# Reviewing nanobody variants against an acyl-CoA thioesterase

Target, acyl-CoA thioesterase from a Rhodospirillales bacterium: MLGHVNNVLYYRFFEAVVVRFVMEEAGVDWLKDEISPQAVETLCRFHRPLSFPETVEAGLRVAKIGNSSVTFDIGLFGEQDDTPSATGHFVHVFVNAETLKSQPIPEKKRKVLEKFT

Starting nanobody, numbered sequentially: QVQLVESGGGSVQAGGSLRLSCAASGSSLSDYIVAWFRQAPGKGREGVAVIYLGPDYADAVKGRFTISQDNAKNTLYLQMNSLKPEDTAMYYCAAFRLVRGGFFRYFLRLENYWGQGTQVTVSS

Folding the sequences together gives this model.
């Protein structure tokens, strides 16, 4: 457990944000892609509880792009809050889908990731 | 928008079992992150189990509770075994969906939808 504090729901929310981003913006398709990202490190910090049913906003930025890896920073914000209720750092490594060995980030996907740094 | 209605709550002796159901209408649950939450008297609402890319559970219920989803019936379930007095709470079905929103370059809005809850009481 890499710095988890408590709520299983927060991790799934962070994961959903990252998955949506890579599919929607970078065109990742785990069913078809030969080289696809795999989550290898997560760290979540909880600053204060979210108070459902209030609306929650999630922001994502690309914090670091390596040869085979990408780090995402995610914030979850309660309604009208300027500071996040929770923050996450997710590292994905691009791997060959069959062997699971790391591979360089495909150039087309790298260009997209660079737009969100 | 999805509407959620829970059922299956009740009173049971410690060690017993209950199965909660959450019937959804208006939208398919397959489009949502789905979860059960609970709220004990005097406490905040806490997540119990979630389905997104497979099930996951709060530590307090691992091995005793099973979340499952039947998309054909548009229904979420929580099988609760080996119940303990500390499981006593109002149980809520919840559905969450990420949509484009906000005013930063990549921001999403997490829509949340809730049932009215079903009471579970576990006596010793």
């Amino acid at each position: 457990m890499l710095g988890h504090v408590n709520n299983v729901l927060y991790y799934r929310f962070f994961e959903a944000v990252v998955v949506r981003f890579v599919m929607e913006e970078a065109g990742v398709d785990w069913l078809k892609d030969e080289i696809s990202p795999q989550a290898v490190e997560t760290l979540c910090r909880f600053h204060r509880p979210l108070s459902f049913p209030e609306t929650v906003e999630a922001g994502l930025r690309v914090a670091k792009i390596g040869n085979s890896s990408v780090t995402f920073d995610i914030g979850l914000f309660g309604e009208q809050d300027d500071t996040p209720s929770a923050t996450g750092h997710f590292v994905h490594v691009f791997v060959n889908a069959e062997t699971l060995k790391s591979q360089p980030i495909p150039e087309k996907k790298r260009k997209v990731l660079e737009k969100f740094t | 928008q999805v509407q959620l209605v829970e059922s299956g709550g009740g009173s049971v002796q410690a060690g017993g079992s209950l199965r909660l159901s959450c019937a959804a209408s208006g939208s398919s649950l397959s489009d949502y992150i789905v979860a059960w939450f609970r709220q004990a008297p005097g406490k905040g609402r806490e997540g119990v189990a979630v389905i997104y890319l497979g099930p996951d559970y709060a530590d307090a219920v691992k091995g005793r509770f099973t979340i499952s989803q039947d998309n054909a019936k548009n229904t979420l379930y929580l099988q609760m075994n080996s119940l303990k007095p500390e499981d006593t709470a109002m149980y809520y079905c919840a559905a969450f969906r990420l949509v484009r929103g906000g005013f930063f370059r990549y921001f999403l809005r997490l829509e949340n939808y809730w049932g009215q809850g079903t009471q579970v009481t576990v006596s010793s």

All structures and binding outcomes here were computed, with no experimental measurement behind them.

## Variant 1

With binder Phe96 changed to Leu, Gly102 to Val and Asn112 to Ser, the nanobody was predicted to bind far more loosely than its parent, the starting design. No reliable complex emerged. Within CDR3, Phe96 had packed against target Phe13 and Phe52, and Asn112 against target Phe52 and Pro53, while Gly102 had no lasting contact. Losing the aromatic ring was one possible cause.

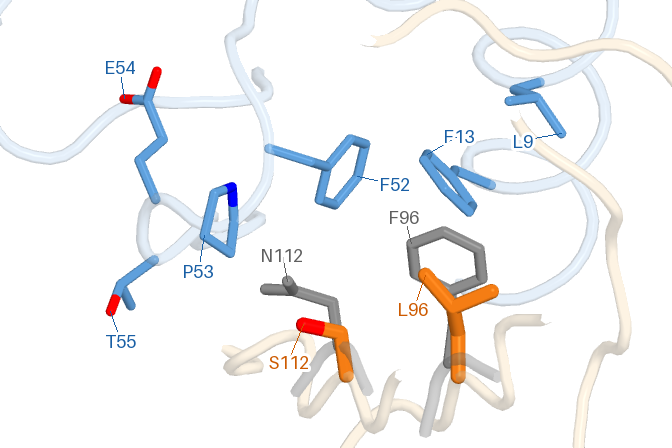
Binder Phe96 to Leu and Asn112 to Ser near target Phe13, Phe52 and Pro53, with old side chains gray, new ones orange and target residues blue. These views use one predicted model apiece and draw its polar contacts as dashes; some don't hold up in repeat predictions, and the text doesn't count them.

## Variant 2

Taken together, Leu108 to Ile, Leu110 to Ile and Asn112 to Ser were predicted to bind more tightly, and this variant became the parent. Both isoleucines, whose branched shape favors strands, kept the backbone hydrogen bonds to target Ala58 and Val56. Binder positions 110 and 112 lost packing on target Phe52, while Leu98 gained target Arg20 and Trp114 gained target Pro53. No single replacement could be credited.

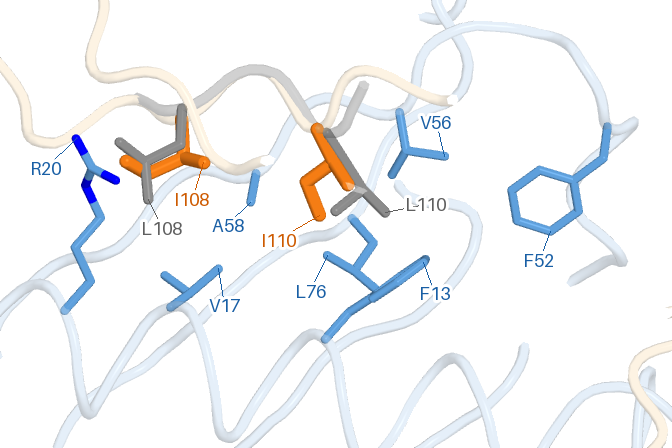
Binder Leu108 to Ile and Leu110 to Ile beside target Phe13, Val17, Val56 and Ala58.

## Variant 3

The replacements were Ala35 to Leu, Leu98 to Thr and Tyr106 to Lys; predicted affinity dropped sharply. The binder could not be placed with confidence. Its Tyr106 had packed against target Phe21, Glu25, Leu60 and Phe116, and Leu98 against target Ala16, Val17 and Arg20. Polar substitutes probably suited these largely nonpolar patches poorly.

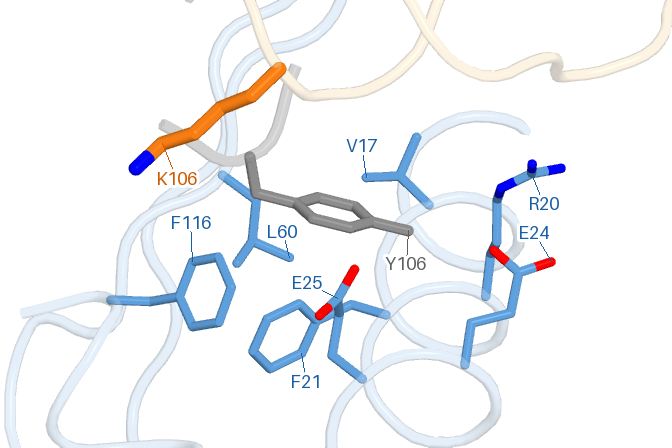
Binder Tyr106 to Lys, overlaid on the parent's pose, near target Phe21, Leu60 and Phe116.

## Variant 4

For Tyr57 to Phe, Phe96 to Asn and Ile110 to Gln, computed affinity fell steeply. The binding mode became uncertain. Binder Tyr57 had only grazed target Val8, but Phe96 and Ile110 had both rested on target Phe13, where burying polar amides was likely costly.

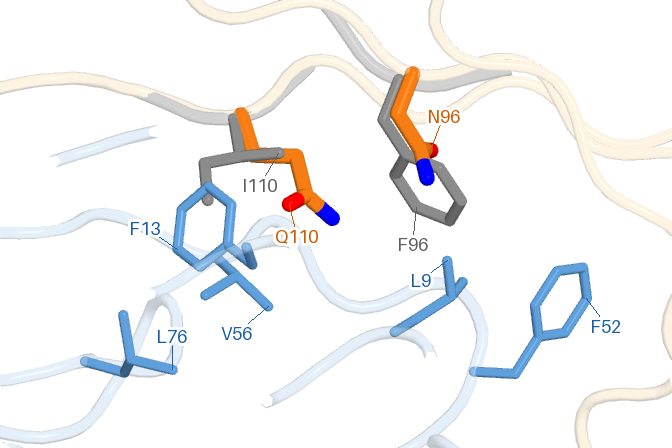
Binder Phe96 to Asn and Ile110 to Gln around target Phe13, Phe52 and Val56.

## Variant 5

The modelled interaction with Asp56 to Ser, Phe96 to Leu and Leu98 to Phe lost much of its strength. No dependable structure resulted. Serine could not reproduce the salt bridge from binder Asp56 in CDR2 to target Arg12, and moving the aromatic ring from position 96 to 98 may have spoiled the fit along the target helix.

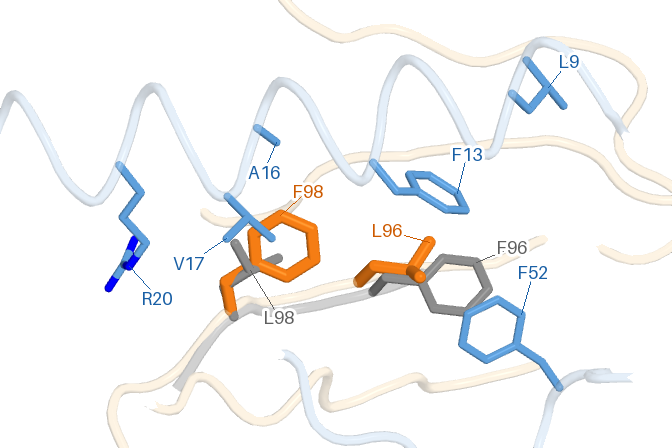
Binder Phe96 to Leu and Leu98 to Phe near target Phe13, Ala16, Val17 and Arg20.

## Variant 6

Once Asp56 to Glu, Phe96 to Leu and Tyr106 to Gln were introduced, the binder was expected to hold the target far more loosely. Its placement was unresolved. Glutamate preserved the charge facing target Arg12, so suspicion fell mainly on the two aromatic side chains removed from CDR3.

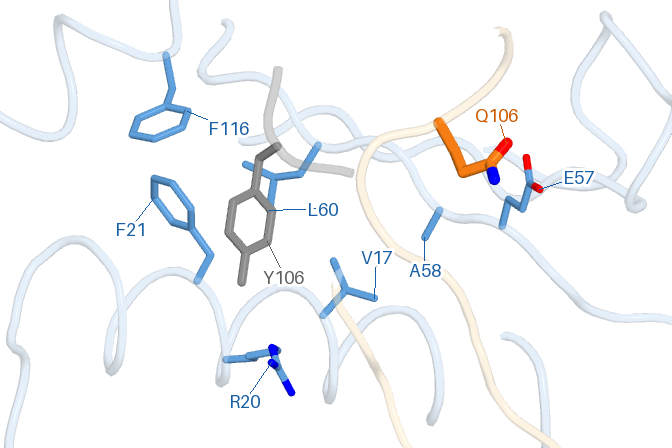
Binder Tyr106 to Gln, superimposed on the parent's pose, near target Phe21, Leu60 and Phe116.

## Variant 7

In combination, Val50 to Thr, Arg100 to Lys and Arg105 to Lys were predicted to bind much less tightly than the parent. Binder Lys100 kept the salt bridge to target Glu25, and Lys105 added a hydrogen bond to the backbone of target Thr117. Val50, however, had packed on target Val8, Leu9 and Arg12, whereas threonine only brushed the latter two. Its hydroxyl probably suited this nonpolar contact poorly.

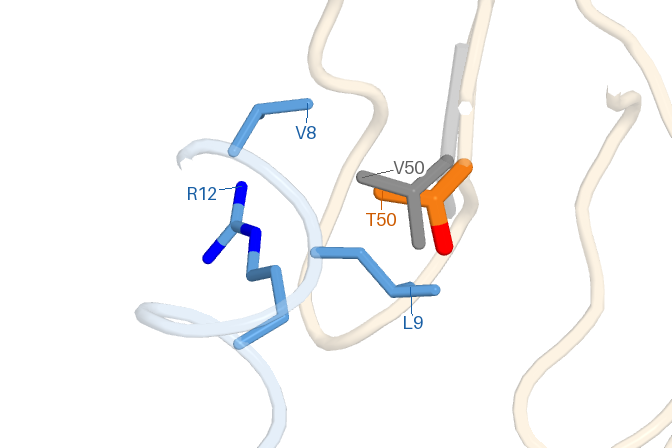
Binder Val50 to Thr beside target Val8, Leu9 and Arg12.

## Variant 8

This variant carried Arg105 to Lys, Tyr106 to Gly and Ser112 to Arg; computed affinity decreased greatly. No trustworthy complex formed. Glycine removed the binder ring that had lain against target Phe21 and Phe116, and arginine may have crowded the spot where Ser112 bonded to the backbone of target Pro53.

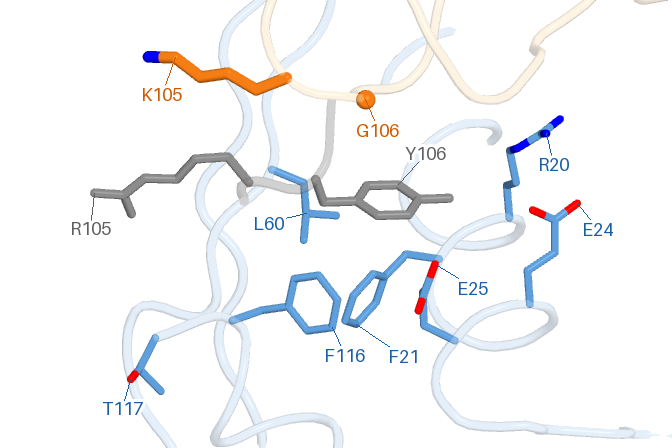
Binder Arg105 to Lys and Tyr106 to Gly, laid onto the parent's pose, near target Phe21, Phe116 and Thr117.

## Variant 9

For Asp56 to Leu, Tyr106 to Leu and Arg109 to Tyr, predicted affinity fell far below the parent's. The orientation could not be settled. These replacements removed the binder charges that had paired with target Arg12 and Glu57. Leucine at 106 also lacked the ring and hydroxyl of tyrosine, which had hydrogen-bonded to the backbone of target Phe21.

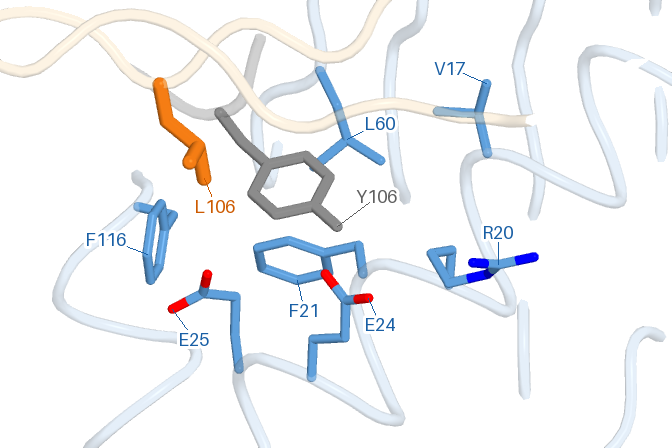
Binder Tyr106 to Leu near target Phe21, Glu25, Leu60 and Phe116.

## Variant 10

The modelled interaction with Phe107 to Trp gained strength, making this the new parent. Binder Phe107 had packed only on target Glu57. Tryptophan hydrogen-bonded to that residue and also covered target Ala58, Gly59 and Phe77. The broader ring probably filled the strand surface better, outweighing the loss of packing between binder Ile108 and target Arg20.

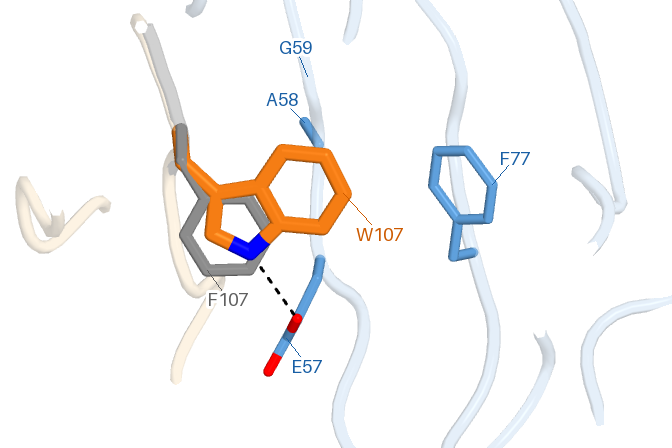
Binder Phe107 to Trp against target Glu57, Ala58, Gly59 and Phe77.

## Variant 11

With Pro55 to Ala, Phe104 to Gly and Ile108 to Leu adopted, the binder was predicted to bind more tightly, and all were carried forward. In this parent, Ile108 had retained only its backbone bond to target Ala58; leucine restored packing on target Val17 and Arg20, a plausible source of the gain. Binder position 55 lost a backbone-mediated hydrogen bond to target Arg12, and position 104 had no stable contact before or after.

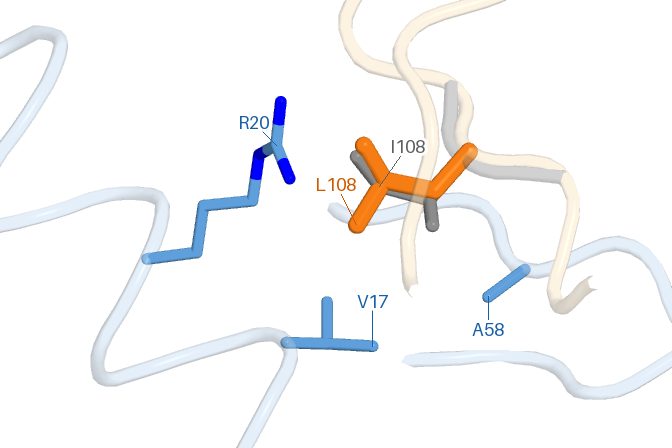
Binder Ile108 to Leu beside target Val17, Arg20 and Ala58.

## Variant 12

Together, Ile33 to Leu, Gly54 to Tyr and Leu108 to Phe were expected to bind less tightly than the parent. Binder Tyr54 added hydrogen bonds to target Arg12 and Glu15, Leu33 traded target Ala16 for Arg12, and Phe108 kept leucine's contacts. However, binder Tyr52 and Leu53 lost packing on target Glu15, and Leu98 on target Arg20. The added bulk may have displaced these neighbors.

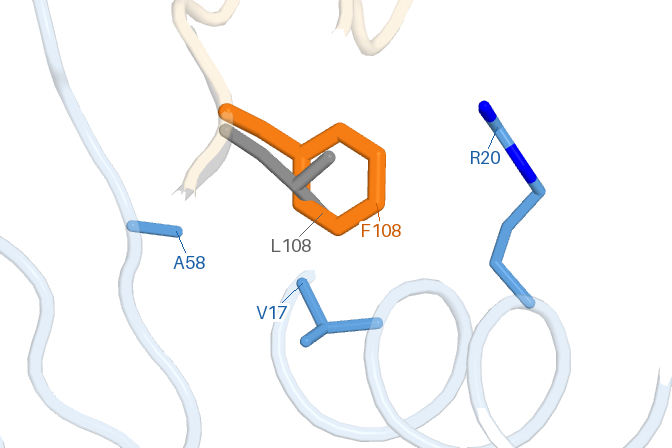
Binder Leu108 to Phe beside target Val17, Arg20 and Ala58.

## Variant 13

The sole replacement was Asp56 to Thr; predicted affinity decreased. Threonine packed on target Val8 but exchanged the salt bridge to target Arg12 for a hydrogen bond, and binder Gly47 lost its bond to target Asn6. This suggested that the negative charge was worth more than the extra packing.

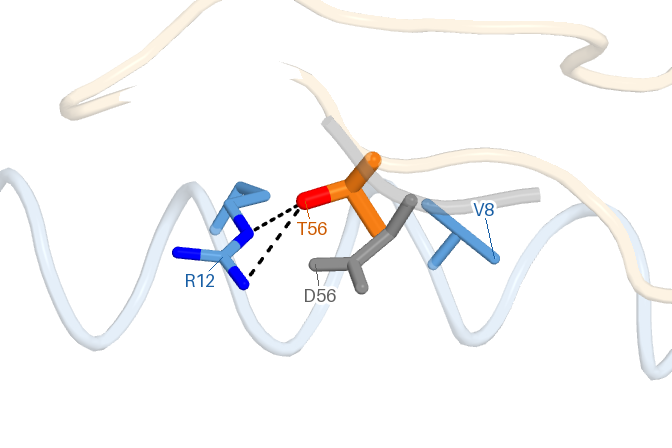
Binder Asp56 to Thr near target Val8 and Arg12.

## Variant 14

For Val50 to Trp, computed affinity fell sharply. Tryptophan kept target Val8 but lost Leu9 and Arg12, while binder Tyr52 lost its hydrogen bond to target Arg12 and Leu53 its packing on target Glu15. The ring was probably too large to let CDR2 sit against the helix.

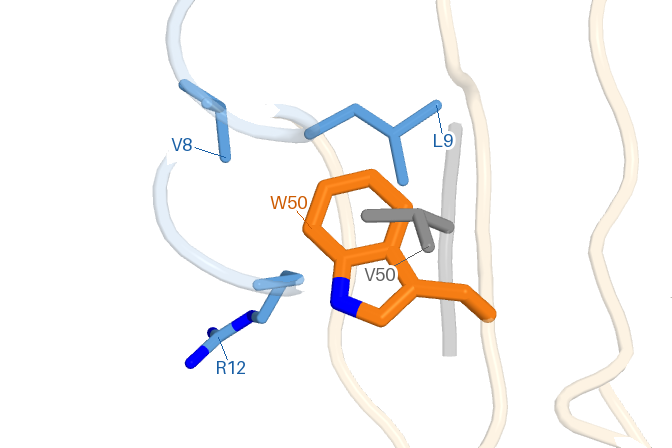
Binder Val50 to Trp near target Val8, Leu9 and Arg12.

## Variant 15

The predicted interaction with Val50 to Tyr, Tyr57 to Met and Arg100 to Asp lost considerable strength. Binder Tyr50 packed on target Val8 and Leu9 but not Arg12, and Leu53 again lost target Glu15, consistent with crowding. Met57 made no lasting contact, and the charge reversal at 100 moved its salt bridge from target Glu25 to Arg20.

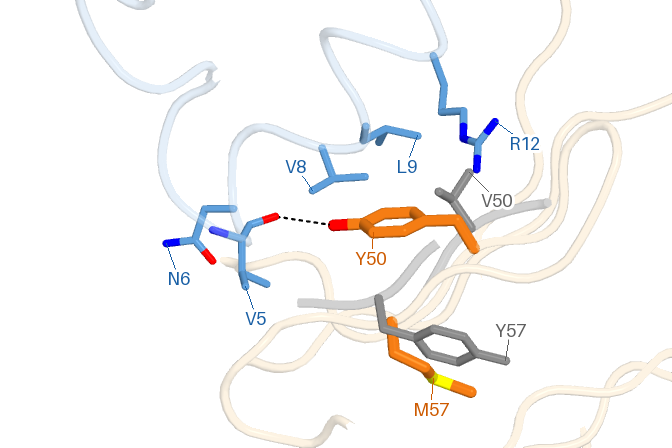
Binder Val50 to Tyr and Tyr57 to Met near target Val8, Leu9 and Arg12.

## Variant 16

After Asp56 to Ser, Phe96 to Thr and Val99 to Lys, the binder was predicted to bind far more loosely. No credible arrangement was found. Serine gave up the charge facing target Arg12, and threonine was probably too small and polar to span target Leu9, Phe13 and Phe52 as Phe96 had. Lys99 also put positive charge near target Arg20.

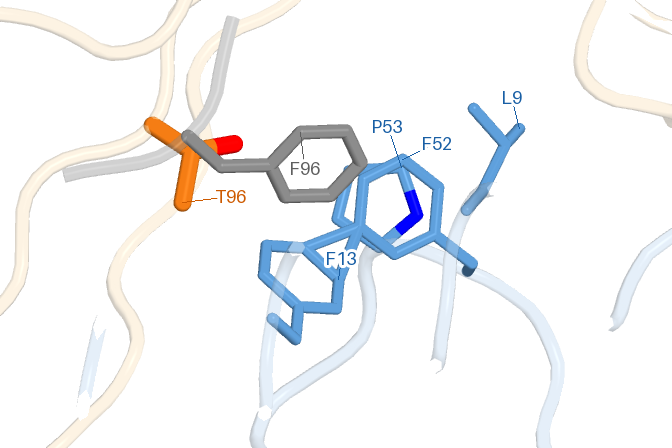
Binder Phe96 to Thr among target Leu9, Phe13 and Phe52.

## Variant 17

Combined, Phe96 to Ile, Tyr106 to His and Arg109 to Ser were expected to bind much less tightly than the parent. The complex remained poorly defined. Binder Arg109 had packed on target Thr55, and Tyr106 had hydrogen-bonded to target Glu24. Isoleucine and histidine probably lacked the reach of the larger aromatic residues they replaced.

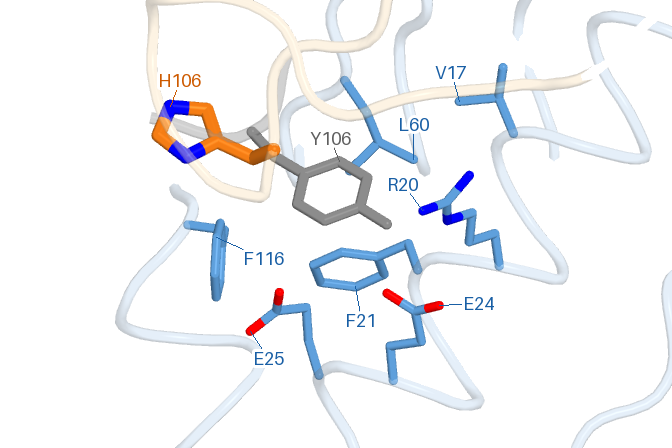
Binder Tyr106 to His near target Phe21, Glu24, Leu60 and Phe116.

## The resulting design and the target's preferences

Variant 11 was the best overall, with a confidently modelled interface and far stronger predicted binding than the start. It carried Pro55 to Ala, Phe104 to Gly, Phe107 to Trp, Leu110 to Ile and Asn112 to Ser.

Final sequence: QVQLVESGGGSVQAGGSLRLSCAASGSSLSDYIVAWFRQAPGKGREGVAVIYLGADYADAVKGRFTISQDNAKNTLYLQMNSLKPEDTAMYYCAAFRLVRGGFGRYWLRIESYWGQGTQVTVSS

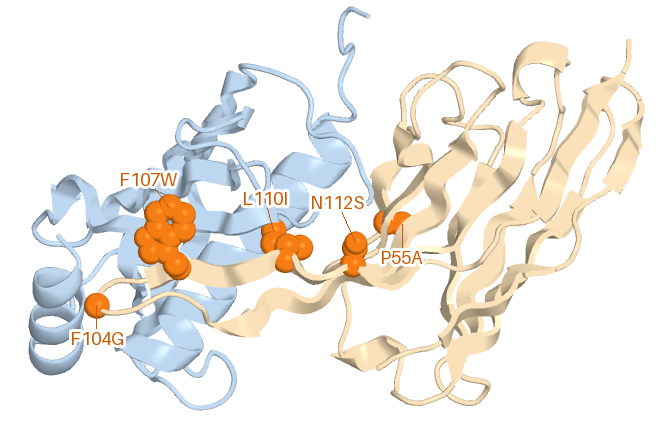
The final complex, with the target pale blue, the binder pale orange and side chains differing from the start as orange spheres.

The predictions favored a CDR3 whose backbone paired with target Val56, Ala58 and Leu60, flanked by large aromatic side chains. Binder Phe96 covered target Leu9, Phe13 and Phe52, and Tyr106 covered target Phe21, Leu60 and Phe116. Every variant replacing either lost a well-defined complex, although neither was changed alone. Trp107, across target Glu57 to Gly59 and Phe77, was the one individually demonstrated gain in predicted binding. Aliphatic binder residues at 98, 108 and 110 suited the target helix from Phe13 to Arg20.

In CDR2, the predictions favored a compact, nonpolar Val50 against target Val8, Leu9 and Arg12, and a negative Asp56 opposite that arginine. They disfavored bulky or polar residues at binder position 50, losing the charge at 56, and smaller or more polar substitutes at 96 and 106.